# Fitting a helical minibinder to an RrF2 family regulator

An oily protein surface with a charged rim poses two chemical problems: a binder must cover the nonpolar side chains without crowding them, and it must accommodate the charges alongside. The site on this bacterial RrF2 family transcriptional regulator was such a surface, formed mostly by helices. All structures and outcomes here came from prediction, not from experiment.

Target sequence: MRLSTRGRYGMRVLLELALNYGKGPISVKEISKKQGLSKGYVEHIIVALQKAGIVKTIRGKEGGCSLAREPAKISVAEALNVLEGPLSPVECIEDIRLCRRVKVCAVRDVWVGLKTTIENFLRSITLADLVKIHREKIGSEQILMYYI

Starting minibinder, 85 residues: GGEDEEKEKQLKRQIKPIKKILKQLKKIKEDDDDVKKRKKFGKDNIEFIEENDDLEEIIDLAEDVKELMEFFLEYVKKRKKKKNQ

This is the structural model for those sequences.
Amino acid sequence: MRLSTRGRYGMRVLLELALNYGKGPISVKEISKKQGLSKGYVEHIIVALQKAGIVKTIRGKEGGCSLAREPAKISVAEALNVLEGPLSPVECIEDIRLCRRVKVCAVRDVWVGLKTTIENFLRSITLADLVKIHREKIGSEQILMYYI
Amino acid sequence: GGEDEEKEKQLKRQIKPIKKILKQLKKIKEDDDDVKKRKKFGKDNIEFIEENDDLEEIIDLAEDVKELMEFFLEYVKKRKKKKNQ
Repeated sequence: MRLSTRGRYGMRVLLELALNYGKGPISVKEISKKQGLSKGYVEHIIVALQKAGIVKTIRGKEGGCSLAREPAKISVAEALNVLEGPLSPVECIEDIRLCRRVKVCAVRDVWVGLKTTIENFLRSITLADLVKIHREKIGSEQILMYYI
Repeated sequence: GGEDEEKEKQLKRQIKPIKKILKQLKKIKEDDDDVKKRKKFGKDNIEFIEENDDLEEIIDLAEDVKELMEFFLEYVKKRKKKKNQ
């Protein structure tokens, strides 16, 4: 299953917050402008990330949004789990009751292998890695944002 | 610093399984004969794939993940070259 619009746009919001980490809060308006996303959609994403403890908001004239932790301490797996929920190729991997009839199924072993591979990879990549890629302009930011 | 070295080794280990998985998925898709599929994978396995919607979408996901892994591997390799200069 491809990442949803929420997942892709959520990762773009997180990249902007990671790029600005340590420079004070950044407004929803500025994130919206830099990422080409509507303010309402950015706000929706920020609420979800704030509830999960990935983003914090600061009220007032000088307020805005920032990451609640260092970019190096936030994996892409954690971020996508908040934005998309569990990343599974098929639903029966996530619910053992659905999987009982296929527990000896060779195709299910392929699905579990795929899920494990995706999770291990995403767990190994942090928001700091995304920032480094973006700043070095290796492989263009357009390629990275297309897949995330 | 061996962070880039360790990341490269980890990515290489991750790419191998995804390539094997893609081969298996594409072979399942290429069999157009329902009798052949049922003999090879069993009726329950074919129904399992069909109930979980589109095998093509799953293959697309696996290909996207592989391409992203290869992108990050090339990024780590290029970063290692920069440090050696």

The binder laid two helices against the site. In each round, several binder residues were changed together and the variant was compared with the parent, the best design up to that point.

## Round 1: Leu25Glu, Tyr75Trp, Lys82Asp

Leu25 lay against target Val110 and Trp111, Tyr75 against target Ile133, Glu136 and Ile138, and Lys82 had no stable partner. The changes were predicted to diminish binding sharply, leaving no reliable pose. Burying glutamate against nonpolar side chains was a plausible cost.

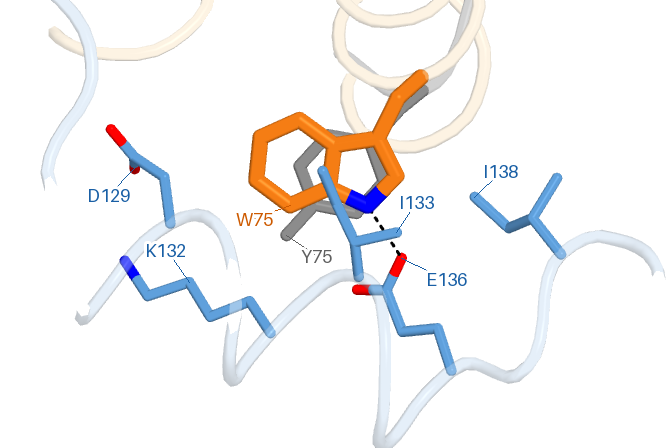
Tyr75Trp near target Ile133, Glu136 and Ile138, with the old side chain gray, the new one orange and target residues blue. Dashes in these pictures mark polar contacts in a single prediction; only those that persist from model to model count as bonds in the text.

## Round 2: Gln14His, Ile58Met

In helix 1, Gln14 hydrogen-bonded to the backbone of target Asn120 and rested on Phe121; in helix 2, Ile58 touched target Trp111. The pair was predicted to boost binding and entered the parent.

In a shifted pose, His14 lay against Asn120 and Phe121 and hydrogen-bonded to target Ser124, while Met58 reached both Trp111 and target Val107. Binder Asp32 gained a salt bridge to target Lys103. Histidine's polar ring and methionine's flexible reach may both have helped.

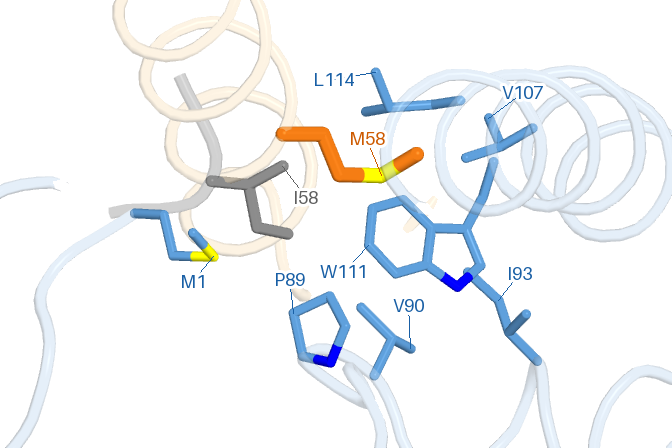
Ile58Met with target Val90, Val107 and Trp111.

## Round 3: Gln10Asn, Phe71Pro

Gln10 only grazed target Ser124, and Phe71 had no consistent contact in this parent. The calculation strongly disfavored the variant and could not place it with confidence. Proline lacks a backbone amide hydrogen and probably disrupted helix 2.

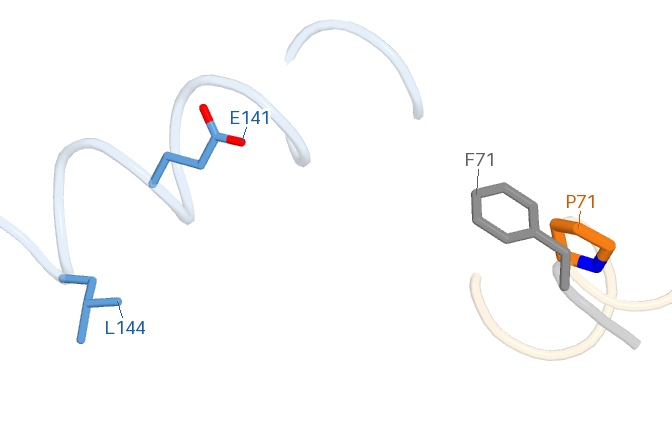
Phe71Pro with target Glu141 and Leu144.

## Round 4: Ile21Trp, Phe71Lys, Lys78Tyr

Ile21 sat on target Gly113 and Leu114, while Phe71 and Lys78 lacked regular partners. The modelled interaction became much weaker.

Trp21 added target Val110 and Thr117, Lys71 met target Ile143, and Tyr78 met target Ile138. However, binder His14, Gln24 and Asp32 all lost interactions, suggesting that the bulky indole unseated helix 1.

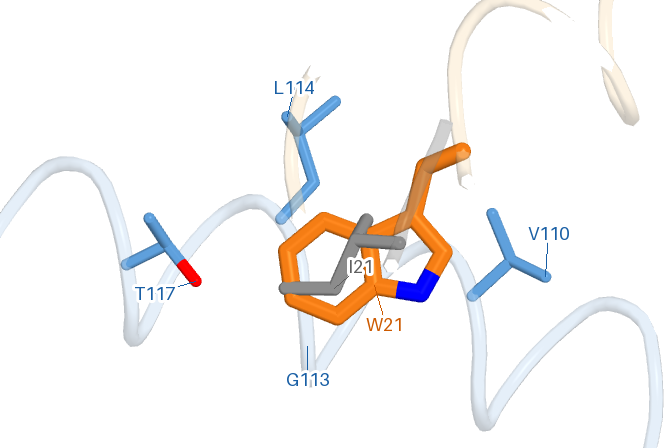
Ile21Trp with target Val110, Gly113, Leu114 and Thr117.

## Round 5: Glu47Gly, Glu57Ser, Ala62Pro

Glu47 and Glu57 brushed target Arg101 and Pro89, respectively, and Ala62 nestled against target Leu114. The set was predicted to be highly deleterious, and no dependable pose emerged. Glycine and proline both tend to destabilize helices, and the proline fell in the middle of helix 2's binding face.

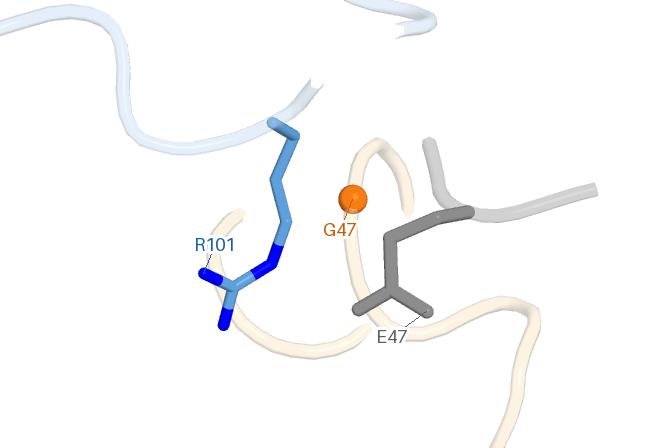
Glu47Gly beside target Arg101.

## Round 6: Glu47Asn, Met58Tyr, Asp64Asn

Glu47 skimmed target Arg101, Met58 covered target Val107 and Trp111, and Asp64 paired with target Arg2 and touched Tyr147. The changes were predicted to be neutral, so the parent stayed.

Neither asparagine held a contact, and binder Asp32 lost its salt bridge. Tyr58 met target Val90 and Trp111, and binder Leu25 and Leu55 also reached Trp111, perhaps compensating for the lost ion pairs.

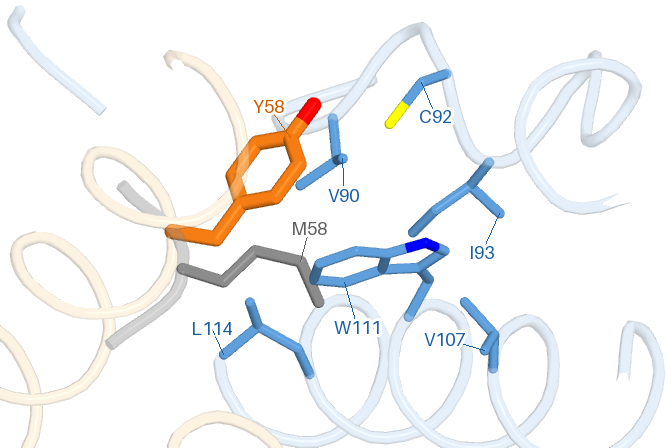
Met58Tyr with target Val90, Val107 and Trp111.

## Round 7: Gln10Glu, Leu25Arg

Gln10 lay at the edge of target Ser124, and Leu25 leaned on target Val110. The calculation heavily disfavored the pair and found no convincing pose. Both charge signs had now fared badly at binder position 25, consistent with a need for nonpolar character, although neither was tested alone.

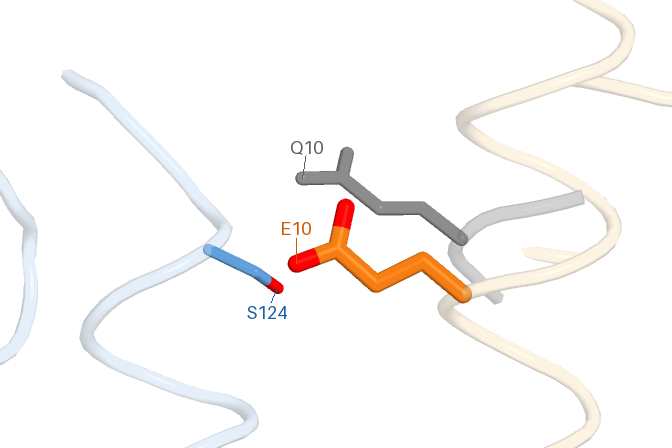
Gln10Glu beside target Ser124.

## Round 8: His14Phe, Phe72Val

His14 touched target Asn120 and Phe121 and hydrogen-bonded to Ser124; Phe72 nestled among target Phe121, Ile125, Leu130 and Ile133. The changes were predicted to diminish binding greatly.

Phe14 kept the packing but could not hydrogen-bond, and Val72 scarcely reached Phe121 and Ile125. The pose moved, and binder Gln24, Leu25 and Ile28 lost contacts. Valine probably left the hydrophobic pocket underfilled.

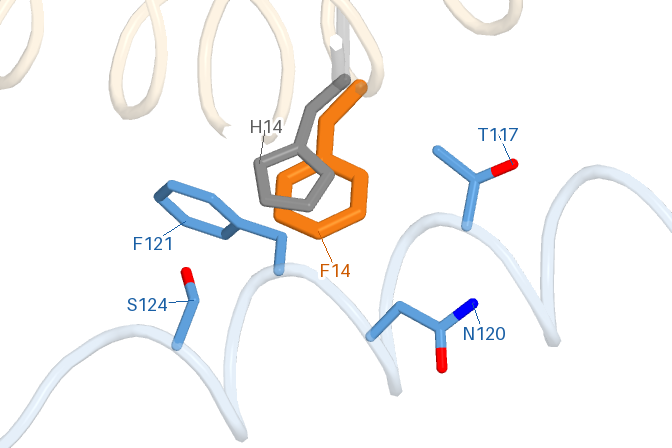
His14Phe with target Asn120, Phe121 and Ser124.

## Round 9: Asp32Ile, Leu61Phe

Asp32 formed a salt bridge with target Lys103, and Leu61 contacted target Met1, Trp111 and Ile118. The modelled interaction weakened substantially.

Ile32 found no partner, Phe61 traded Trp111 for target Leu114, and binder Met58 lost target Val107. Because the salt bridge had also vanished in neutral round 6, poor fit of the rigid ring seemed the likelier cause.

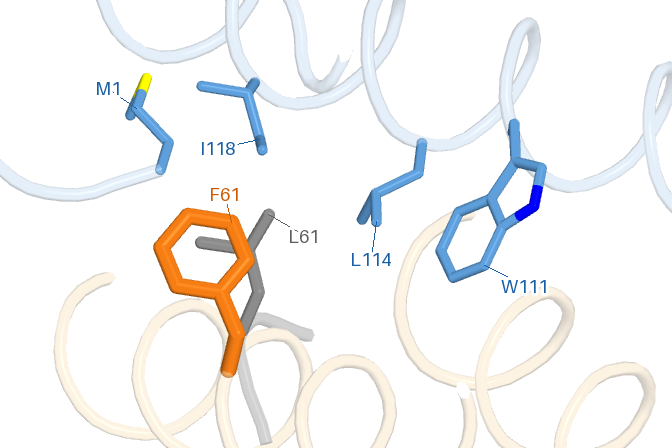
Leu61Phe with target Met1, Trp111, Leu114 and Ile118.

## Round 10: Lys7Val, His14Phe

Lys7 hydrogen-bonded to the backbone of target Ser124 and paired with Asp129, while His14 also bonded to Ser124 beside Asn120 and Phe121. The variant was strongly disfavored by the calculation, with no trustworthy pose. Neither replacement side chain could hydrogen-bond, which likely left this end of helix 1 unanchored.

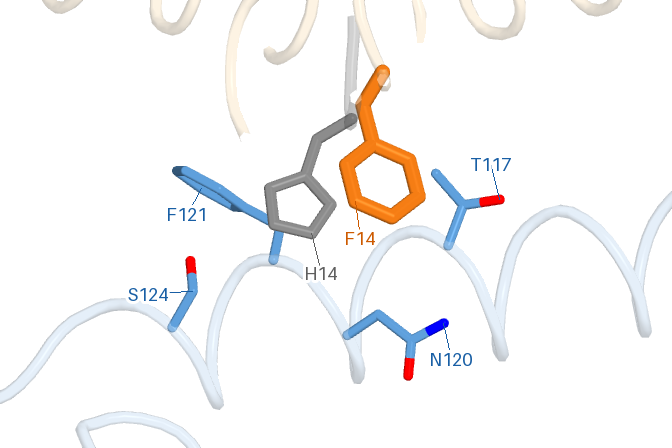
His14Phe, laid onto the parent's pose, with target Asn120, Phe121 and Ser124.

## Round 11: Ile46Tyr, Asp64Trp

Ile46 had no lasting contact, while Asp64 engaged target Arg2 and Tyr147. Predicted binding was essentially unchanged, and the parent was retained.

Tyr46 remained unengaged. Trp64 lay against target Met1, Leu3 and Tyr147 and hydrogen-bonded to the Tyr147 backbone. These gains may have offset the loss of the Arg2 salt bridge and of binder His14's bond to target Ser124.

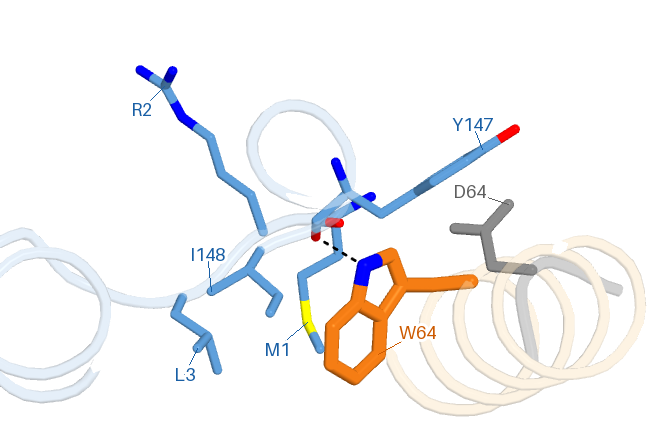
Asp64Trp with target Met1, Arg2, Leu3 and Tyr147.

## Round 12: Ile28Gln, Asp54Val

Ile28 rested on target Val107, and Asp54 lightly touched target Pro89 and Val90. The pair was predicted to be neutral and was not kept.

Gln28 just reached target Lys103, and Val54 grazed target Cys92 and Ile93. Binder Leu55 picked up Val107, possibly standing in for the isoleucine.

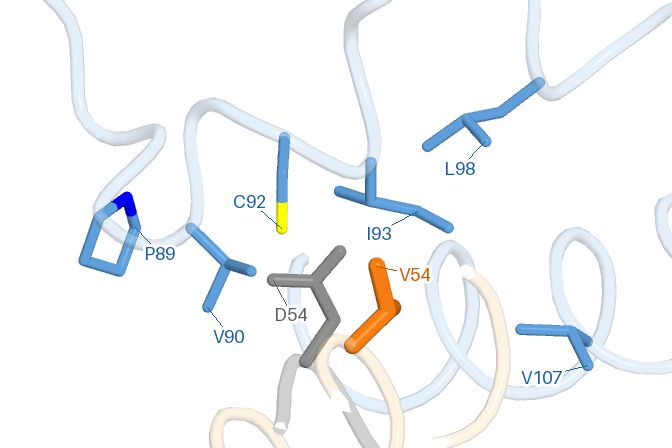
Asp54Val with target Pro89, Val90, Cys92 and Ile93.

## Round 13: Lys7Leu, Tyr75Glu

Lys7 bound target Ser124 and Asp129; Tyr75 lay on target Ile133 and Glu136 and hydrogen-bonded to the latter. The changes were predicted to be severely deleterious, and the pose became uncertain. Leucine removed an ion pair, while glutamate would have set a negative charge beside Glu136; either could have been responsible.

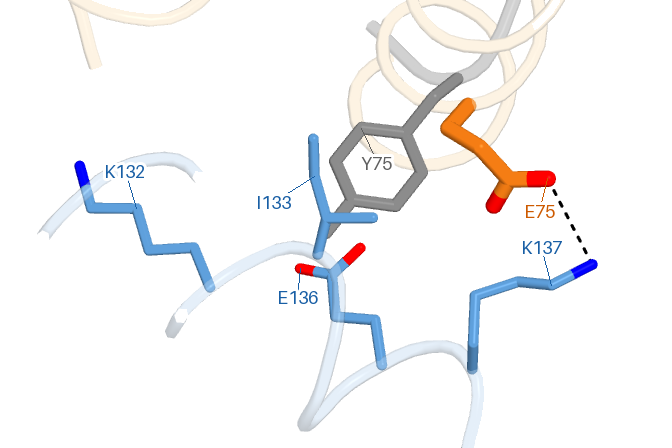
Tyr75Glu with target Lys132, Ile133, Glu136 and Lys137.

## Round 14: Asp54Gly, Glu67Ala

Asp54 made glancing contact with target Pro89 and Val90, as did Glu67 with target Tyr147. The modelled interaction stayed about as strong, leaving the parent in place.

Gly54 brushed target Trp111, and Ala67 settled against Tyr147. Binder Asp32 lost its salt bridge and Met58 lost target Val107. The two replaced acids had apparently contributed little.

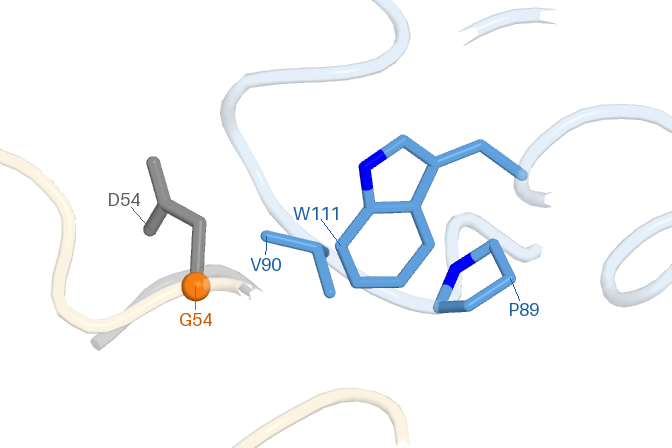
Asp54Gly with target Pro89, Val90 and Trp111.

## Round 15: Gln10Leu, Met58Leu, Phe72Glu

Gln10 skirted target Ser124, Met58 spanned target Val107 and Trp111, and Phe72 filled the pocket between target Phe121 and Ile133. The trio was predicted to diminish binding drastically, yielding no credible pose. A carboxylate in that oily pocket was the most likely culprit, since isoleucine and tyrosine had both been accommodated at binder position 58.

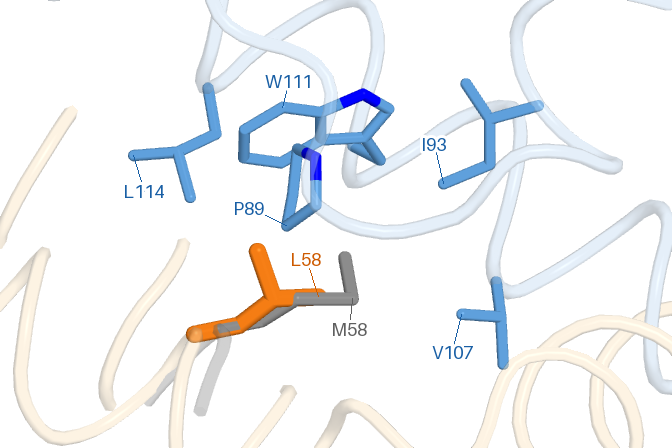
Met58Leu, laid onto the parent's pose, with target Val107, Trp111 and Leu114.

## Round 16: Phe48Leu, Arg79Phe, Lys83Ala

Phe48 touched target Lys103, and Lys83 had no stable partner. Arg79 paired with target Glu136 but sat near the like charge of Lys132. The set was predicted to be beneficial and became the new parent.

Leu48 only grazed Lys103, and Ala83 stayed free. Phe79 lay across Lys132, Glu136 and target Ile133, while binder Asp4 and Lys82 gained salt bridges to Lys132 and Glu136, respectively. Replacing a repelled charge with a ring that could cover the nonpolar stems of these side chains probably helped.

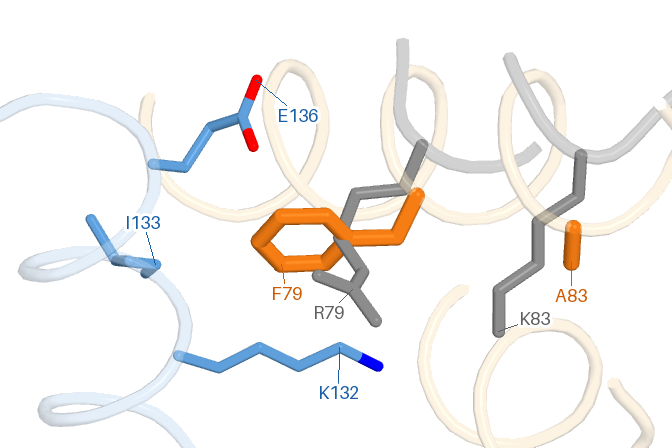
Arg79Phe and Lys83Ala with target Lys132, Ile133 and Glu136.

## Round 17: Glu51Leu, Leu68Ala, Val76Ala

Glu51 formed a salt bridge with target Arg101, Leu68 contacted target Phe121 and Tyr147, and Val76 had no regular partner. The modelled interaction grew stronger, and all three changes were carried forward.

Leu51 met target Val104, Ala68 kept only Phe121, and Ala76 remained unengaged. Binder Lys7 and Gln10 gained packing against target Asp129 and Ser124, respectively. Nonpolar burial may have outweighed the lost ion pair, and alanine may have steadied the helix.

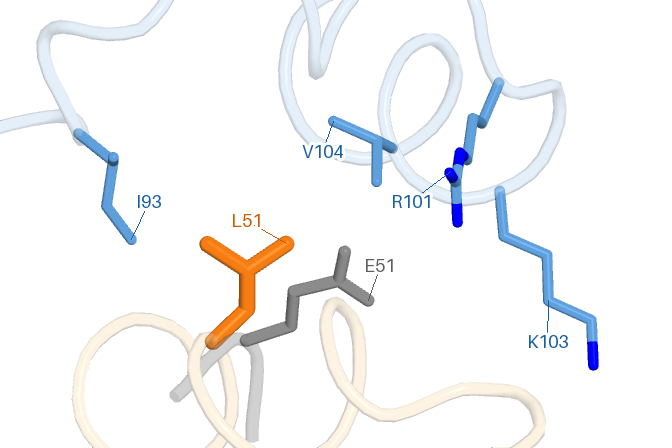
Glu51Leu with target Ile93, Arg101, Lys103 and Val104.

## Round 18: Leu48Ile, Leu61Phe

In this parent, Leu48 rested on target Lys103, and Leu61 on target Pro89 and Ile118. The calculation disfavored the pair, and the parent stood.

Ile48 merely brushed target Arg101, Phe61 exchanged Pro89 for target Met1, and binder Leu55 lost target Val107. As in round 9, phenylalanine seemed to disturb nearby packing.

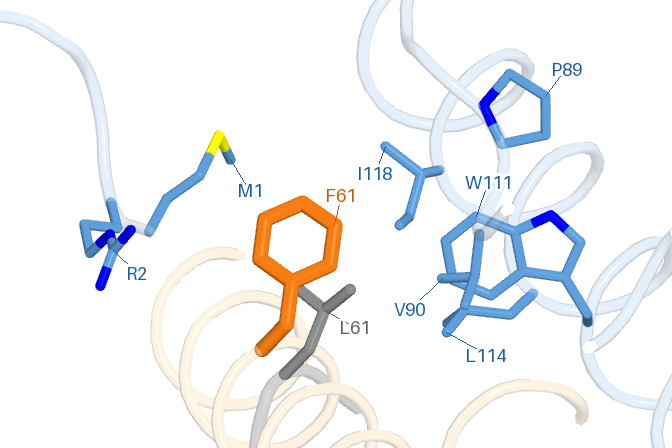
Leu61Phe with target Met1, Pro89 and Ile118.

## What this target wants from a binder

The best design came from round 17 and carried Gln14His, Phe48Leu, Glu51Leu, Ile58Met, Leu68Ala, Val76Ala, Arg79Phe and Lys83Ala. It was predicted to bind far better than the starting design, with a confidently modelled interface.

Final sequence: GGEDEEKEKQLKRHIKPIKKILKQLKKIKEDDDDVKKRKKFGKDNIELIELNDDLEEMIDLAEDVKEAMEFFLEYAKKFKKKANQ

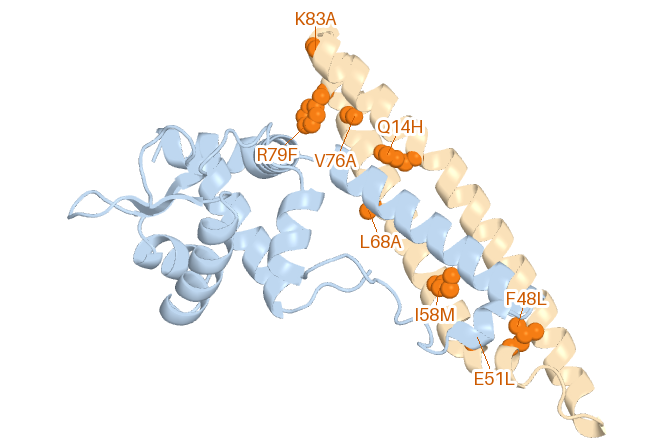
The final complex, with the target pale blue, the binder pale orange and side chains that differ from the start as orange spheres.

No change was tested alone, so individual preferences remain inferences. The predictions favored a well-fitted nonpolar core: binder Phe72 in the pocket of target Phe121, Ile125, Leu130 and Ile133, and aliphatic side chains at binder positions 21, 25, 51 and 61 against target Leu114, Val110, Val104 and Ile118, respectively. Methionine suited binder position 58, beside target Trp111.

At the rim, they favored binder Lys7 and His14 as polar partners for target Asp129 and Ser124, with binder Tyr75 and Phe79 covering target Ile133 and Glu136. Binder positions 46, 54, 64 and 67 appeared tolerant.

The calculations disfavored variants with proline inside helix 2, charge at binder positions 25, 72 or 75, larger rings at 21, 61 or 75, a small side chain at 72, or nonpolar replacements at 7 and 14.